The target was the BRCT domain of DNA ligase from Sorangium cellulosum.

Target sequence (residues cited without a prefix): EAEGPLAGLTFCFTGAGARPRGELTHLVESSGGRVLNSVTKELNYLVIADVASTSSKAVKARKYGTKLITEDDLDKLIAERRGG

Starting antibody Fv (heavy chain H: and light chain L:, each numbered sequentially): VH: QVQLVQSGAEVKKPGSSVKVSCKASGGTFSLGYIGWVRQAPGQGLEWVGSVRPNNGERNYARKFQGRVTITADKSSNIAYMELTSLRFEDTAVYYCAREAEFYDSSIAYYYSNAMGVWGQGTTVTVSS VL: QSALTQPPSASGSPGQSVTISCTGTYNDVRFFDSISWYQQHAGKVPKLMIFEVSKRPSGVPDRFSGSKSGNTASLTVSGLQAEDEADYYCSSLYILRLIYVFGGGTKLTVL

Co-folded model of the target and the binder:
Amino acid sequence: EAEGPLAGLTFCFTGAGARPRGELTHLVESSGGRVLNSVTKELNYLVIADVASTSSKAVKARKYGTKLITEDDLDKLIAERRGG
Amino acid sequence: QVQLVQSGAEVKKPGSSVKVSCKASGGTFSLGYIGWVRQAPGQGLEWVGSVRPNNGERNYARKFQGRVTITADKSSNIAYMELTSLRFEDTAVYYCAREAEFYDSSIAYYYSNAMGVWGQGTTVTVSS
Amino acid sequence: QSALTQPPSASGSPGQSVTISCTGTYNDVRFFDSISWYQQHAGKVPKLMIFEVSKRPSGVPDRFSGSKSGNTASLTVSGLQAEDEADYYCSSLYILRLIYVFGGGTKLTVL
Repeated sequence: EAEGPLAGLTFCFTGAGARPRGELTHLVESSGGRVLNSVTKELNYLVIADVASTSSKAVKARKYGTKLITEDDLDKLIAERRGG
Repeated sequence: QVQLVQSGAEVKKPGSSVKVSCKASGGTFSLGYIGWVRQAPGQGLEWVGSVRPNNGERNYARKFQGRVTITADKSSNIAYMELTSLRFEDTAVYYCAREAEFYDSSIAYYYSNAMGVWGQGTTVTVSS
Repeated sequence: QSALTQPPSASGSPGQSVTISCTGTYNDVRFFDSISWYQQHAGKVPKLMIFEVSKRPSGVPDRFSGSKSGNTASLTVSGLQAEDEADYYCSSLYILRLIYVFGGGTKLTVL
């Protein structure tokens, strides 16, 4: 049922990034992923604006073992999974 | 303290399959990844693949893609690695390991990417 | 896929310091920010000695230290003791594909 390079993956965003949140949400969803509003224990990736982020979401993600990636990392993840 | 206890040694013929289990105990099922690392006789450590029990996400080393399935049952705290189409070069000790939790004064407890807890290993011997 | 390259062997006398290098070809500097080091005595399971370049888990003596410069990470064992004789592996995670990578290992001999 999942389609695209991010199929089966869930993402949450924190912080003001380089791109508007709606654009990032569309990017994830059009690539087959899902965007969640919170960091749960099941979340695949938290997308952070800054690798040093201290937001409550970033702290929670680190506590849960969630992998933290940047917007640039998200672009690369899509490209790599499309190529492979 | 989390402990990883693996299933016993296996002797298999070429072309068959093996399924190794890894049970986590000590109060917490891993929130991070449980990985499988093998070591052939006289050789180094080689990552096979990983699973995150809470969401079922699985990642495999390219050389095992298509022959390995790694799963986890979070209700029982058991992870499994199944390797099919066994070859003589698959003879190795197979370890499960999980990401370790550490304390940092700035962010409290967190999961590092390092494999801090290791099972005792399961020897798989492929011979005719 | 990227490889982490270690010298196959290293040696030192008791009391000396020995440094084991781990060099990679990955272009992602964050790959090297997550370098870890494992000690494995013959016939035993690996033990985590260093994580995140230079941090020591509880119970690891401070004579084990880690560092990095560019694409090279280093494990230094100071005050070398007989029980330090073991194989040592560097490792890291390539986060974009969630791939763990191990170096080829270095056999440390205490003379």

All structures and binding outcomes described here were computed predictions, not measurements.

## Variant 1: H:Tyr33 and H:Arg52

Swapping H:Tyr33 to Phe in CDR-H1 and H:Arg52 to Asn in CDR-H2 left predicted binding about level with the starting design, which was kept. Phenylalanine lay against the target's Lys67, as tyrosine had. The arginine had hydrogen-bonded to the backbone of Lys41, Leu43 and Tyr64, whereas the shorter asparagine found no lasting partner, and H:Tyr111 lost touch with Tyr64. The contacts did not explain why these losses cost so little.

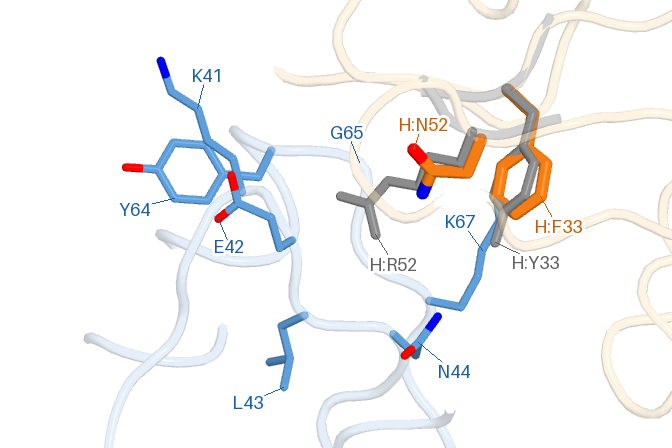
H:Arg52 to Asn and H:Tyr33 to Phe near Lys41, Leu43, Tyr64 and Lys67, with old side chains gray, new ones orange and target residues blue. The close-ups each come from a single predicted structure, whose polar contacts are dashed; the text follows the consensus of the predictions, so the two can differ.

## Variant 2: L:Arg30

With L:Arg30 swapped to Leu in CDR-L1, the hold on the target was predicted to weaken. The arginine had formed a salt bridge with Asp73, on a target helix, and the variant could not be placed reliably. Leucine has no charge to offer a carboxylate, so losing that pairing was the likely cause.

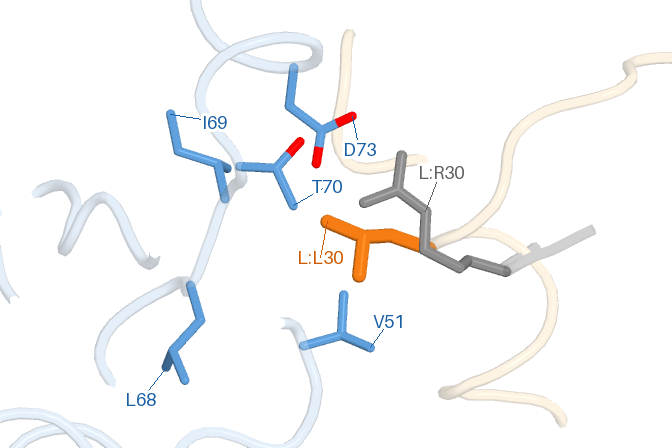
L:Arg30 to Leu near Val51, Ile69 and Asp73.

## Variant 3: H:Glu99

Changing H:Glu99 to Tyr in CDR-H3 lowered the predicted affinity. The glutamate had paired with the positive charge of Lys67, on a target strand. Tyrosine is neutral and bulkier, so it may have both left the lysine short of a partner and crowded it, although the modelled complex was too uncertain to tell.

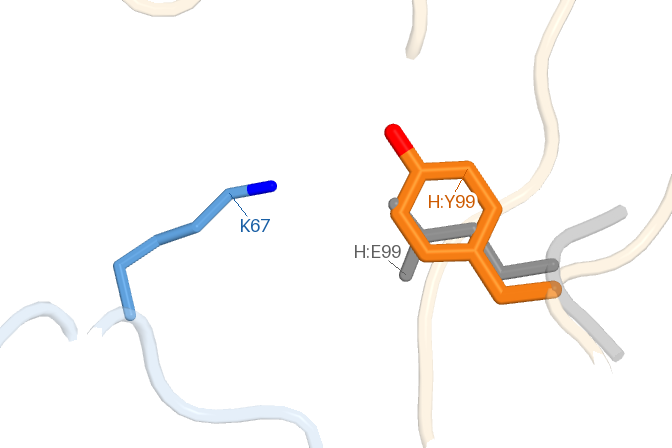
H:Glu99 to Tyr beside Lys67.

## Variant 4: L:Leu98

The swap of L:Leu98 to Ile in CDR-L3 improved on the starting design in the prediction, and became the best design so far. Leucine had rested against Lys67. Isoleucine kept that contact and added Tyr45, while the backbone of nearby L:Leu96 gained a hydrogen bond to Tyr45. The two side chains are the same size, but isoleucine branches closer to the backbone, which probably seated the loop better against the target's strands.

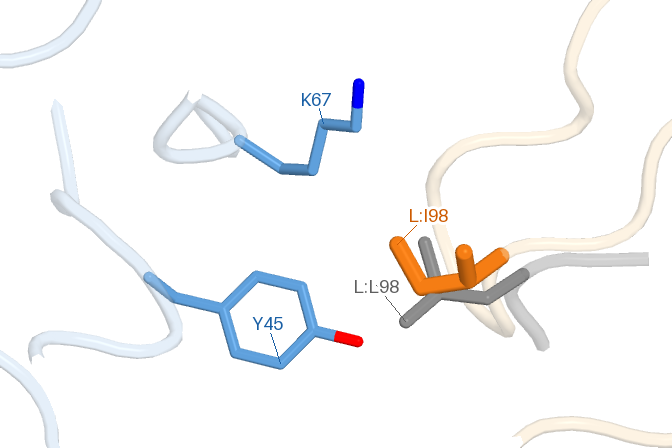
L:Leu98 to Ile beside Tyr45 and Lys67.

## Variant 5: H:Tyr111 and L:Arg97

When H:Tyr111 was swapped to Asp in CDR-H3 and L:Arg97 to Phe in CDR-L3, modelled binding weakened sharply. The tyrosine had covered Gly65 and made a backbone-to-backbone hydrogen bond with Arg62, while the arginine had leaned on Glu80. No trustworthy pose emerged. Replacing a broad ring with a small, charged group may have left the surface at Gly65 uncovered, but the swaps were not tested separately.

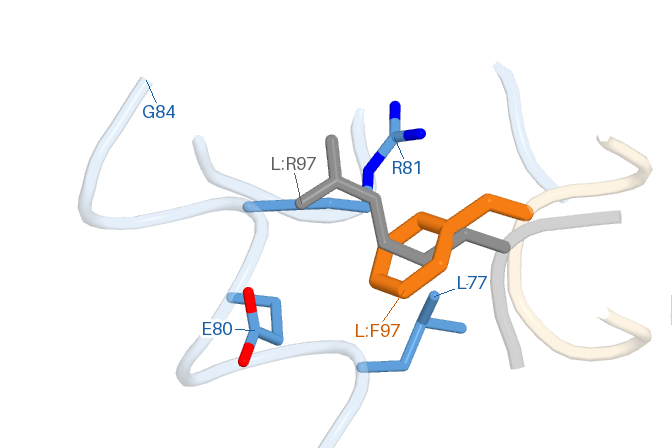
L:Arg97 to Phe near Leu77, Glu80 and Arg81.

## Variant 6: H:Leu31, L:Arg97 and L:Tyr100

Introducing H:Leu31 to Glu in CDR-H1, with L:Arg97 to Phe and L:Tyr100 to Ala in CDR-L3, greatly reduced the predicted affinity. H:Leu31 had nestled against Lys41 and Tyr64, L:Arg97 had met Glu80, and L:Tyr100 had only grazed Lys67. The new complex was unresolved, and no single swap could be blamed. Glutamate might seem a natural partner for Lys41, but a lysine also has a hydrocarbon stem, which, together with a tyrosine ring, may suit leucine better.

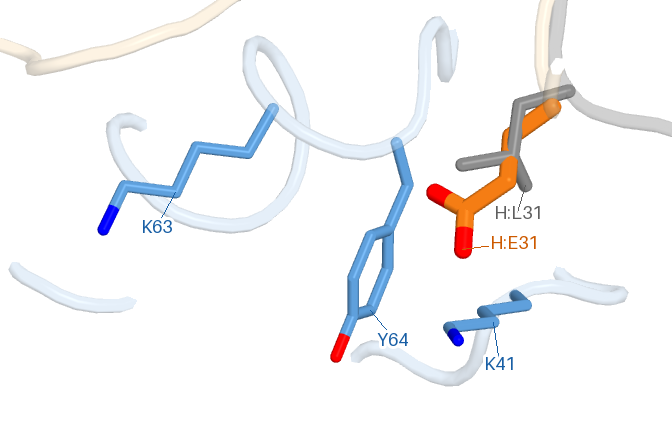
H:Leu31 to Glu near Lys41, Lys63 and Tyr64, with the variant laid onto the earlier design's pose.

## Variant 7: H:Arg52 and L:Tyr94

The pairing of H:Arg52 to Tyr with L:Tyr94 to His in CDR-L3 fell far below the best design so far in predicted binding. H:Arg52 had bonded to the backbone of Lys41, Leu43 and Tyr64, and L:Tyr94 had hydrogen-bonded to Glu80. The variant had no dependable pose. Since asparagine had been tolerated at H:52 in variant 1, the missing arginine bonds seemed an incomplete explanation; the rigid ring or the histidine may have contributed.

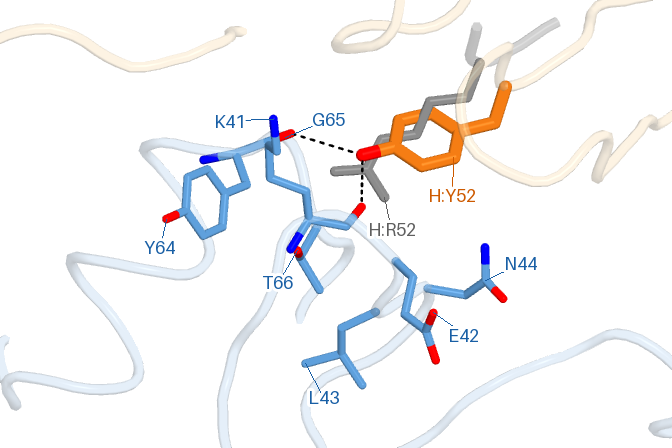
H:Arg52 to Tyr near Lys41, Leu43 and Tyr64.

## Variant 8: L:Ile95 and L:Leu96

With L:Ile95 swapped to Gly and L:Leu96 to Phe, both in CDR-L3, binding was expected to weaken. Isoleucine had lain across Lys67 and Ile69, and glycine kept neither contact. Phenylalanine retained the leucine's contacts with Asp73 and Lys76 and added Leu77, but the backbone bond to Tyr45 disappeared. L:Leu93 also left Lys67, and H:Glu57 moved its hydrogen bond from Asn44 to Tyr45. Extra contact on the helix apparently did not repay the loosened grip on the strands.

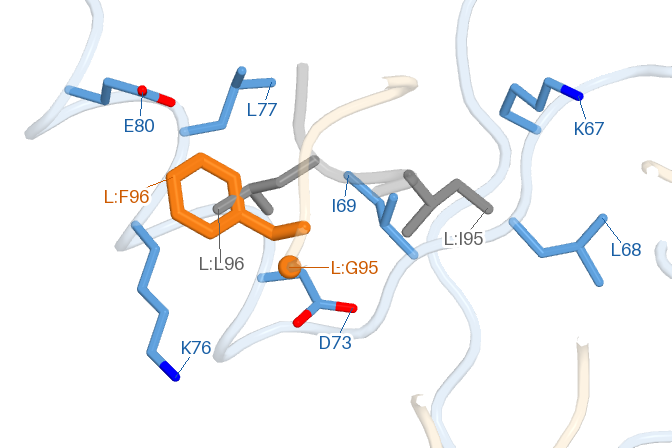
L:Leu96 to Phe and L:Ile95 to Gly near Lys67, Ile69, Asp73, Lys76 and Leu77.

## Variant 9: H:Gly32 and H:Arg52

Combining H:Gly32 to Val in CDR-H1 with H:Arg52 to Tyr cut the predicted affinity severely, and left the binder's placement uncertain. The glycine had just brushed Tyr64, and the arginine had reached the backbone of Lys41, Leu43 and Tyr64. Both swaps put stiff bulk near Tyr64, where room may have been short. The resemblance to variant 7 cast suspicion on tyrosine at H:52, though it was never tried alone.

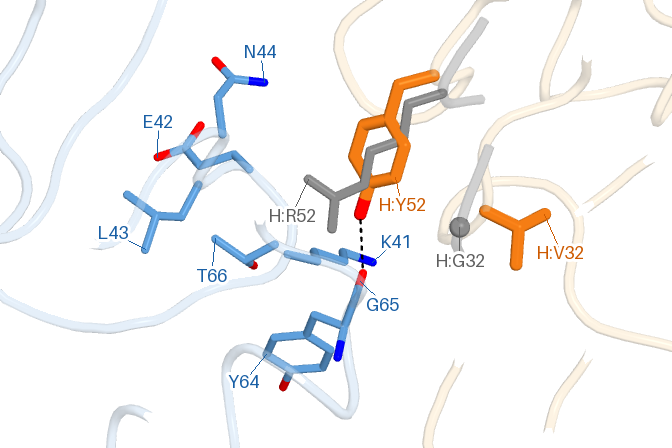
H:Arg52 to Tyr and H:Gly32 to Val near Lys41, Leu43, Tyr64 and Gly65.

## Variant 10: H:Tyr110 and H:Tyr111

Swapping H:Tyr110 to Asn and H:Tyr111 to Trp in CDR-H3 was a large predicted step back from the best design so far. H:Tyr110 had rested on Arg62, while H:Tyr111 had bonded to that residue's backbone and covered Gly65. No convincing complex was found. Asparagine lacks the flat ring that sits well against arginine, and tryptophan may have been too large for its place; either could have unseated the loop.

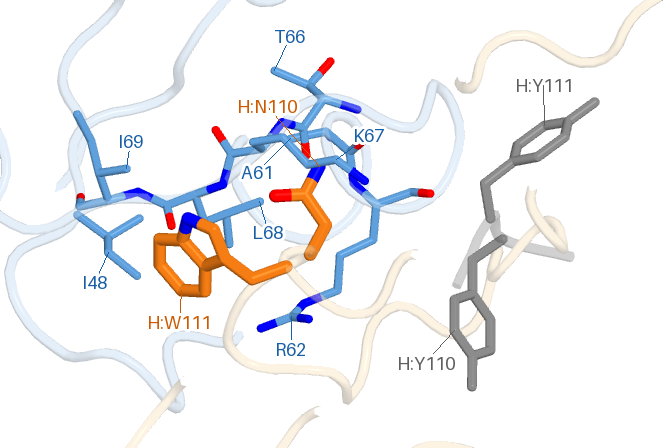
H:Tyr110 to Asn and H:Tyr111 to Trp near Arg62, Thr66 and Lys67, with the variant laid onto the earlier design's pose.

## Variant 11: H:Asn54 and L:Leu93

When H:Asn54 was swapped to Ala in CDR-H2 and L:Leu93 to Ala in CDR-L3, predicted binding strengthened, and this became the best design so far. Alanine at H:54 only skimmed Lys41 and Glu42, as asparagine had. At L:93, the contact with Lys67 vanished. So did the backbone bond from H:Tyr111 to Arg62, the hydrogen bond from H:Asn113 to Lys67, and the contact of L:Arg30 with Val51. These losses did not account for the gain, and neither alanine could be credited alone.

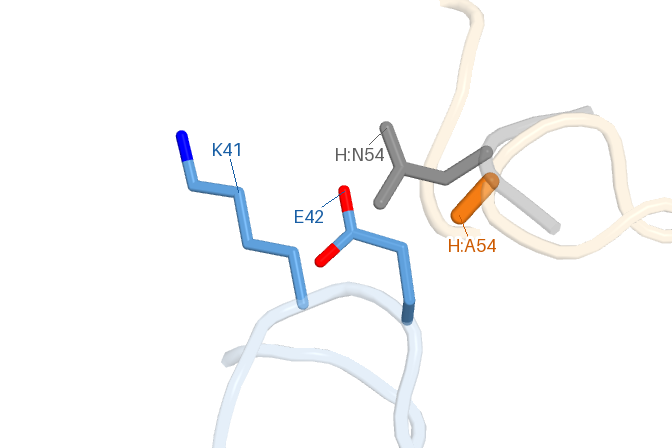
H:Asn54 to Ala beside Lys41 and Glu42.

## Variant 12: H:Leu31 and H:Tyr109

Introducing H:Leu31 to Asn, along with H:Tyr109 to Pro in CDR-H3, brought a steep fall in predicted affinity. The leucine had sat against Lys41 and Tyr64, while the tyrosine had only lightly met Arg62 and Lys63. The modelled pose was unreliable. Asparagine offers less nonpolar surface than leucine, and proline restricts the backbone and removes its amide hydrogen, so it could have distorted the loop even from a position with little contact.

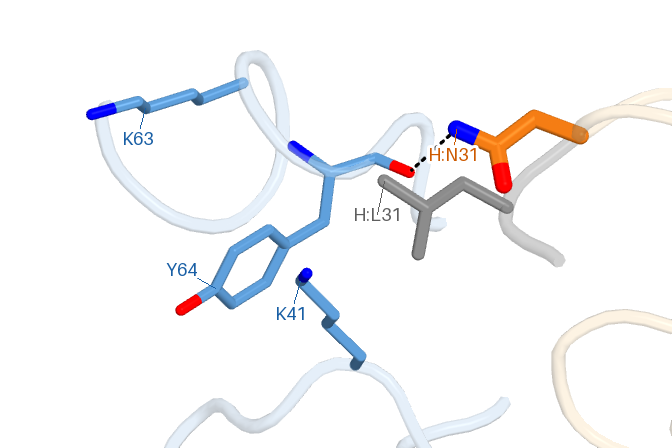
H:Leu31 to Asn near Lys41, Lys63 and Tyr64.

## Variant 13: L:Ile98

The swap of L:Ile98 to Ala came out below the best design so far in predicted binding. Isoleucine had pressed against Lys67, which alanine scarcely reached. H:Glu57 gained a salt bridge with that lysine, but this evidently did not compensate. Taken with variant 4, the result suggested that L:98 needed both nonpolar bulk and a suitable shape.

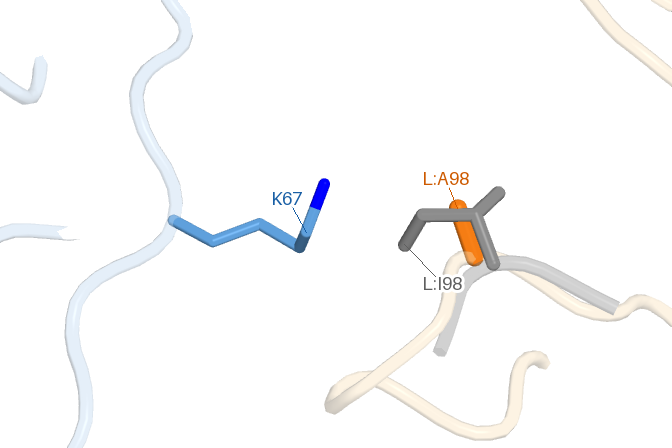
L:Ile98 to Ala beside Lys67.

## Variant 14: H:Leu31 and L:Arg97

With H:Leu31 swapped to Asn and L:Arg97 to Phe, modelled binding weakened. Asparagine kept the leucine's contact with Tyr64 but lost Lys41. Phenylalanine settled against Leu77 and Glu80, where arginine had by then only brushed those residues and Arg81. Because the light-chain swap added contact, the loss at H:31 was the likelier cause, in keeping with the polar replacements there in variants 6 and 12.

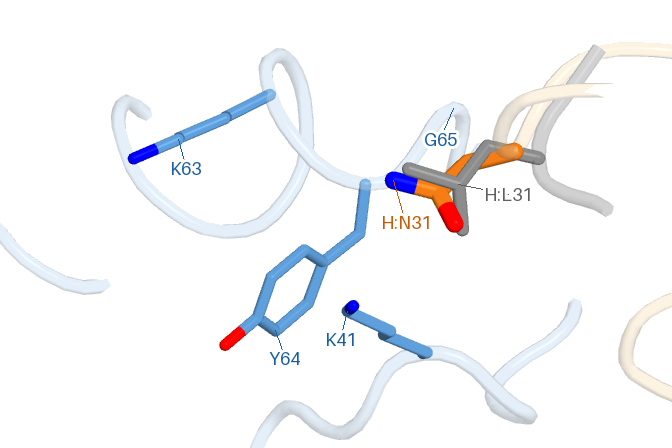
H:Leu31 to Asn near Lys41, Tyr64 and Gly65.

## Variant 15: H:Ala108, H:Tyr111 and L:Arg97

Introducing H:Ala108 to Gly and H:Tyr111 to Phe in CDR-H3, together with L:Arg97 to Phe, raised the predicted affinity and gave a new best design so far. Neither residue at H:108 held a lasting contact. H:Phe111 covered Tyr64 and Gly65 as tyrosine had, suggesting that the hydroxyl was dispensable. L:Phe97 again lay against Leu77 and Glu80, a plausible fit for a nonpolar ring.

Elsewhere, H:Tyr33 gained a hydrogen bond to Lys67, and H:Glu57 gained a hydrogen bond to Tyr45 and a salt bridge with Lys67. The credit belonged to the combination, but the outcome suggested that L:Phe97 had not by itself caused the declines in variants 5, 6 and 14.

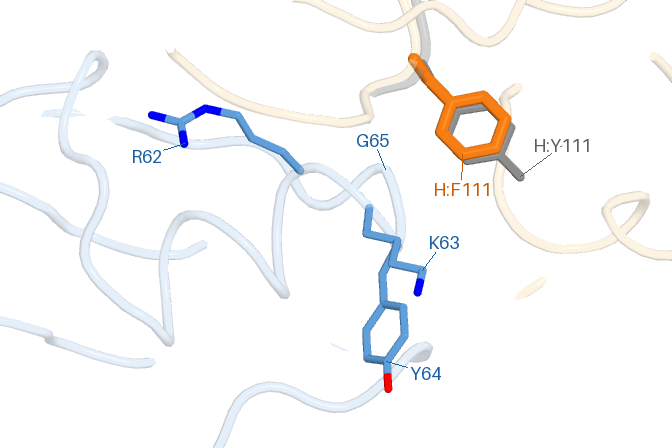
H:Tyr111 to Phe near Arg62, Lys63, Tyr64 and Gly65.

## Variant 16: H:Tyr109

Swapping H:Tyr109 to Arg put predicted binding far behind the best design so far. The tyrosine's backbone had by now formed a hydrogen bond with that of Lys63, whereas arginine made only glancing contact with Arg62 and Lys63. Around Lys67, H:Glu99 took over the salt bridge from H:Glu57, and H:Tyr33 traded its hydrogen bond for simple contact. H:Phe111 also came against Lys63. A positive charge beside two positive target residues may have shifted the loop.

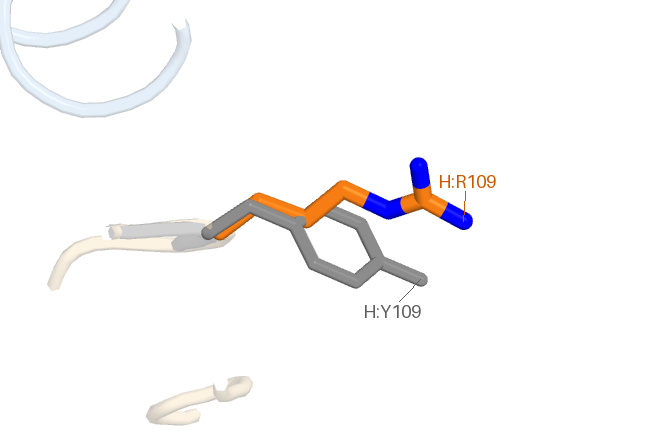
H:Tyr109 to Arg, with no target residue close enough to be drawn.

## Variant 17: H:Glu57

When H:Glu57 was swapped to Asp in CDR-H2, predicted binding stayed about the same, and the swap was not kept. Glutamate had touched Leu9, hydrogen-bonded to Asn44 and Tyr45, and paired with Lys67. Aspartate, one carbon shorter, retained only the bond to Asn44. The longer-reaching contacts therefore seemed to add little.

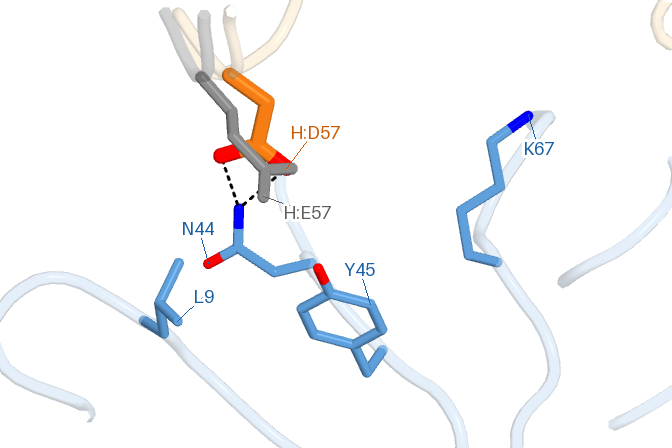
H:Glu57 to Asp near Leu9, Asn44, Tyr45 and Lys67.

## Variant 18: H:Ala54

Changing H:Ala54 to Arg greatly decreased the predicted affinity. Alanine had hardly met Lys41 and Glu42, while arginine lay against both and formed a salt bridge with Glu42. The added contacts did not explain the decline. Repulsion from Lys41, or the cost of confining a long, flexible side chain, may have outweighed the new charge pair.

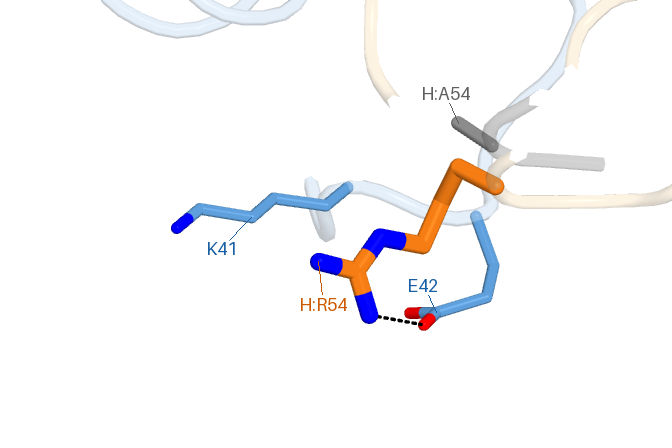
H:Ala54 to Arg beside Lys41 and Glu42.

## What the predictions favored

The best design overall was variant 15, with a confidently modelled interface and far better predicted binding than the start. It carried L:Leu98 to Ile, H:Asn54 to Ala, L:Leu93 to Ala, H:Ala108 to Gly, H:Tyr111 to Phe and L:Arg97 to Phe.

Final sequence: VH: QVQLVQSGAEVKKPGSSVKVSCKASGGTFSLGYIGWVRQAPGQGLEWVGSVRPANGERNYARKFQGRVTITADKSSNIAYMELTSLRFEDTAVYYCAREAEFYDSSIGYYFSNAMGVWGQGTTVTVSS VL: QSALTQPPSASGSPGQSVTISCTGTYNDVRFFDSISWYQQHAGKVPKLMIFEVSKRPSGVPDRFSGSKSGNTASLTVSGLQAEDEADYYCSSAYILFIIYVFGGGTKLTVL

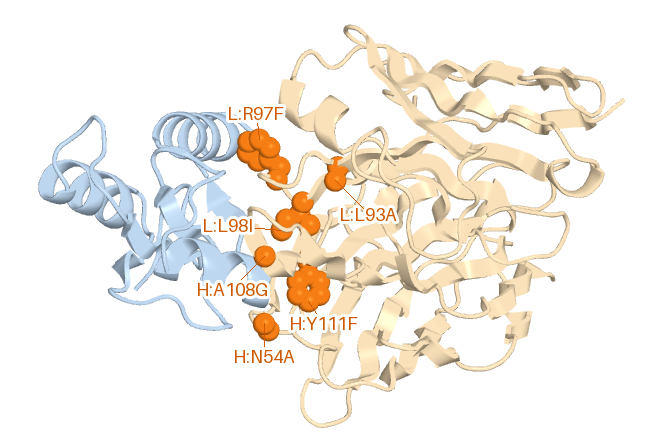
The whole final complex, with the target pale blue, the binder pale orange and side chains that differ from the start as orange spheres.

Around the target's Lys67, the predictions favored nonpolar support from isoleucines at L:95 and L:98, with polar partners close by. Glutamate was preferred to tyrosine at H:99, even though H:Glu57 held the salt bridge in the final model. Either acid served at H:57, where both bonded to Asn44. On the neighboring helix, the predictions favored L:Arg30 opposite Asp73, with L:Leu96 and L:Phe97 against Leu77.

From Arg62 to Gly65, the favored designs presented aromatic rings at H:109, H:110 and H:111, with phenylalanine or tyrosine in the last position. Lys41 and Tyr64 appeared best served by leucine at H:31, with a small residue at H:54. H:Arg52 anchored the target's backbone there, although a variant with asparagine did about as well.

The clearest changes to avoid, each predicted to weaken binding on its own, were arginine at H:54 or H:109, alanine at L:98, leucine at L:30 and tyrosine at H:99. Polar residues at H:31, tyrosine at H:52, glycine at L:95, and aspartate or tryptophan at H:111 were also disfavored, but only in combination with other swaps.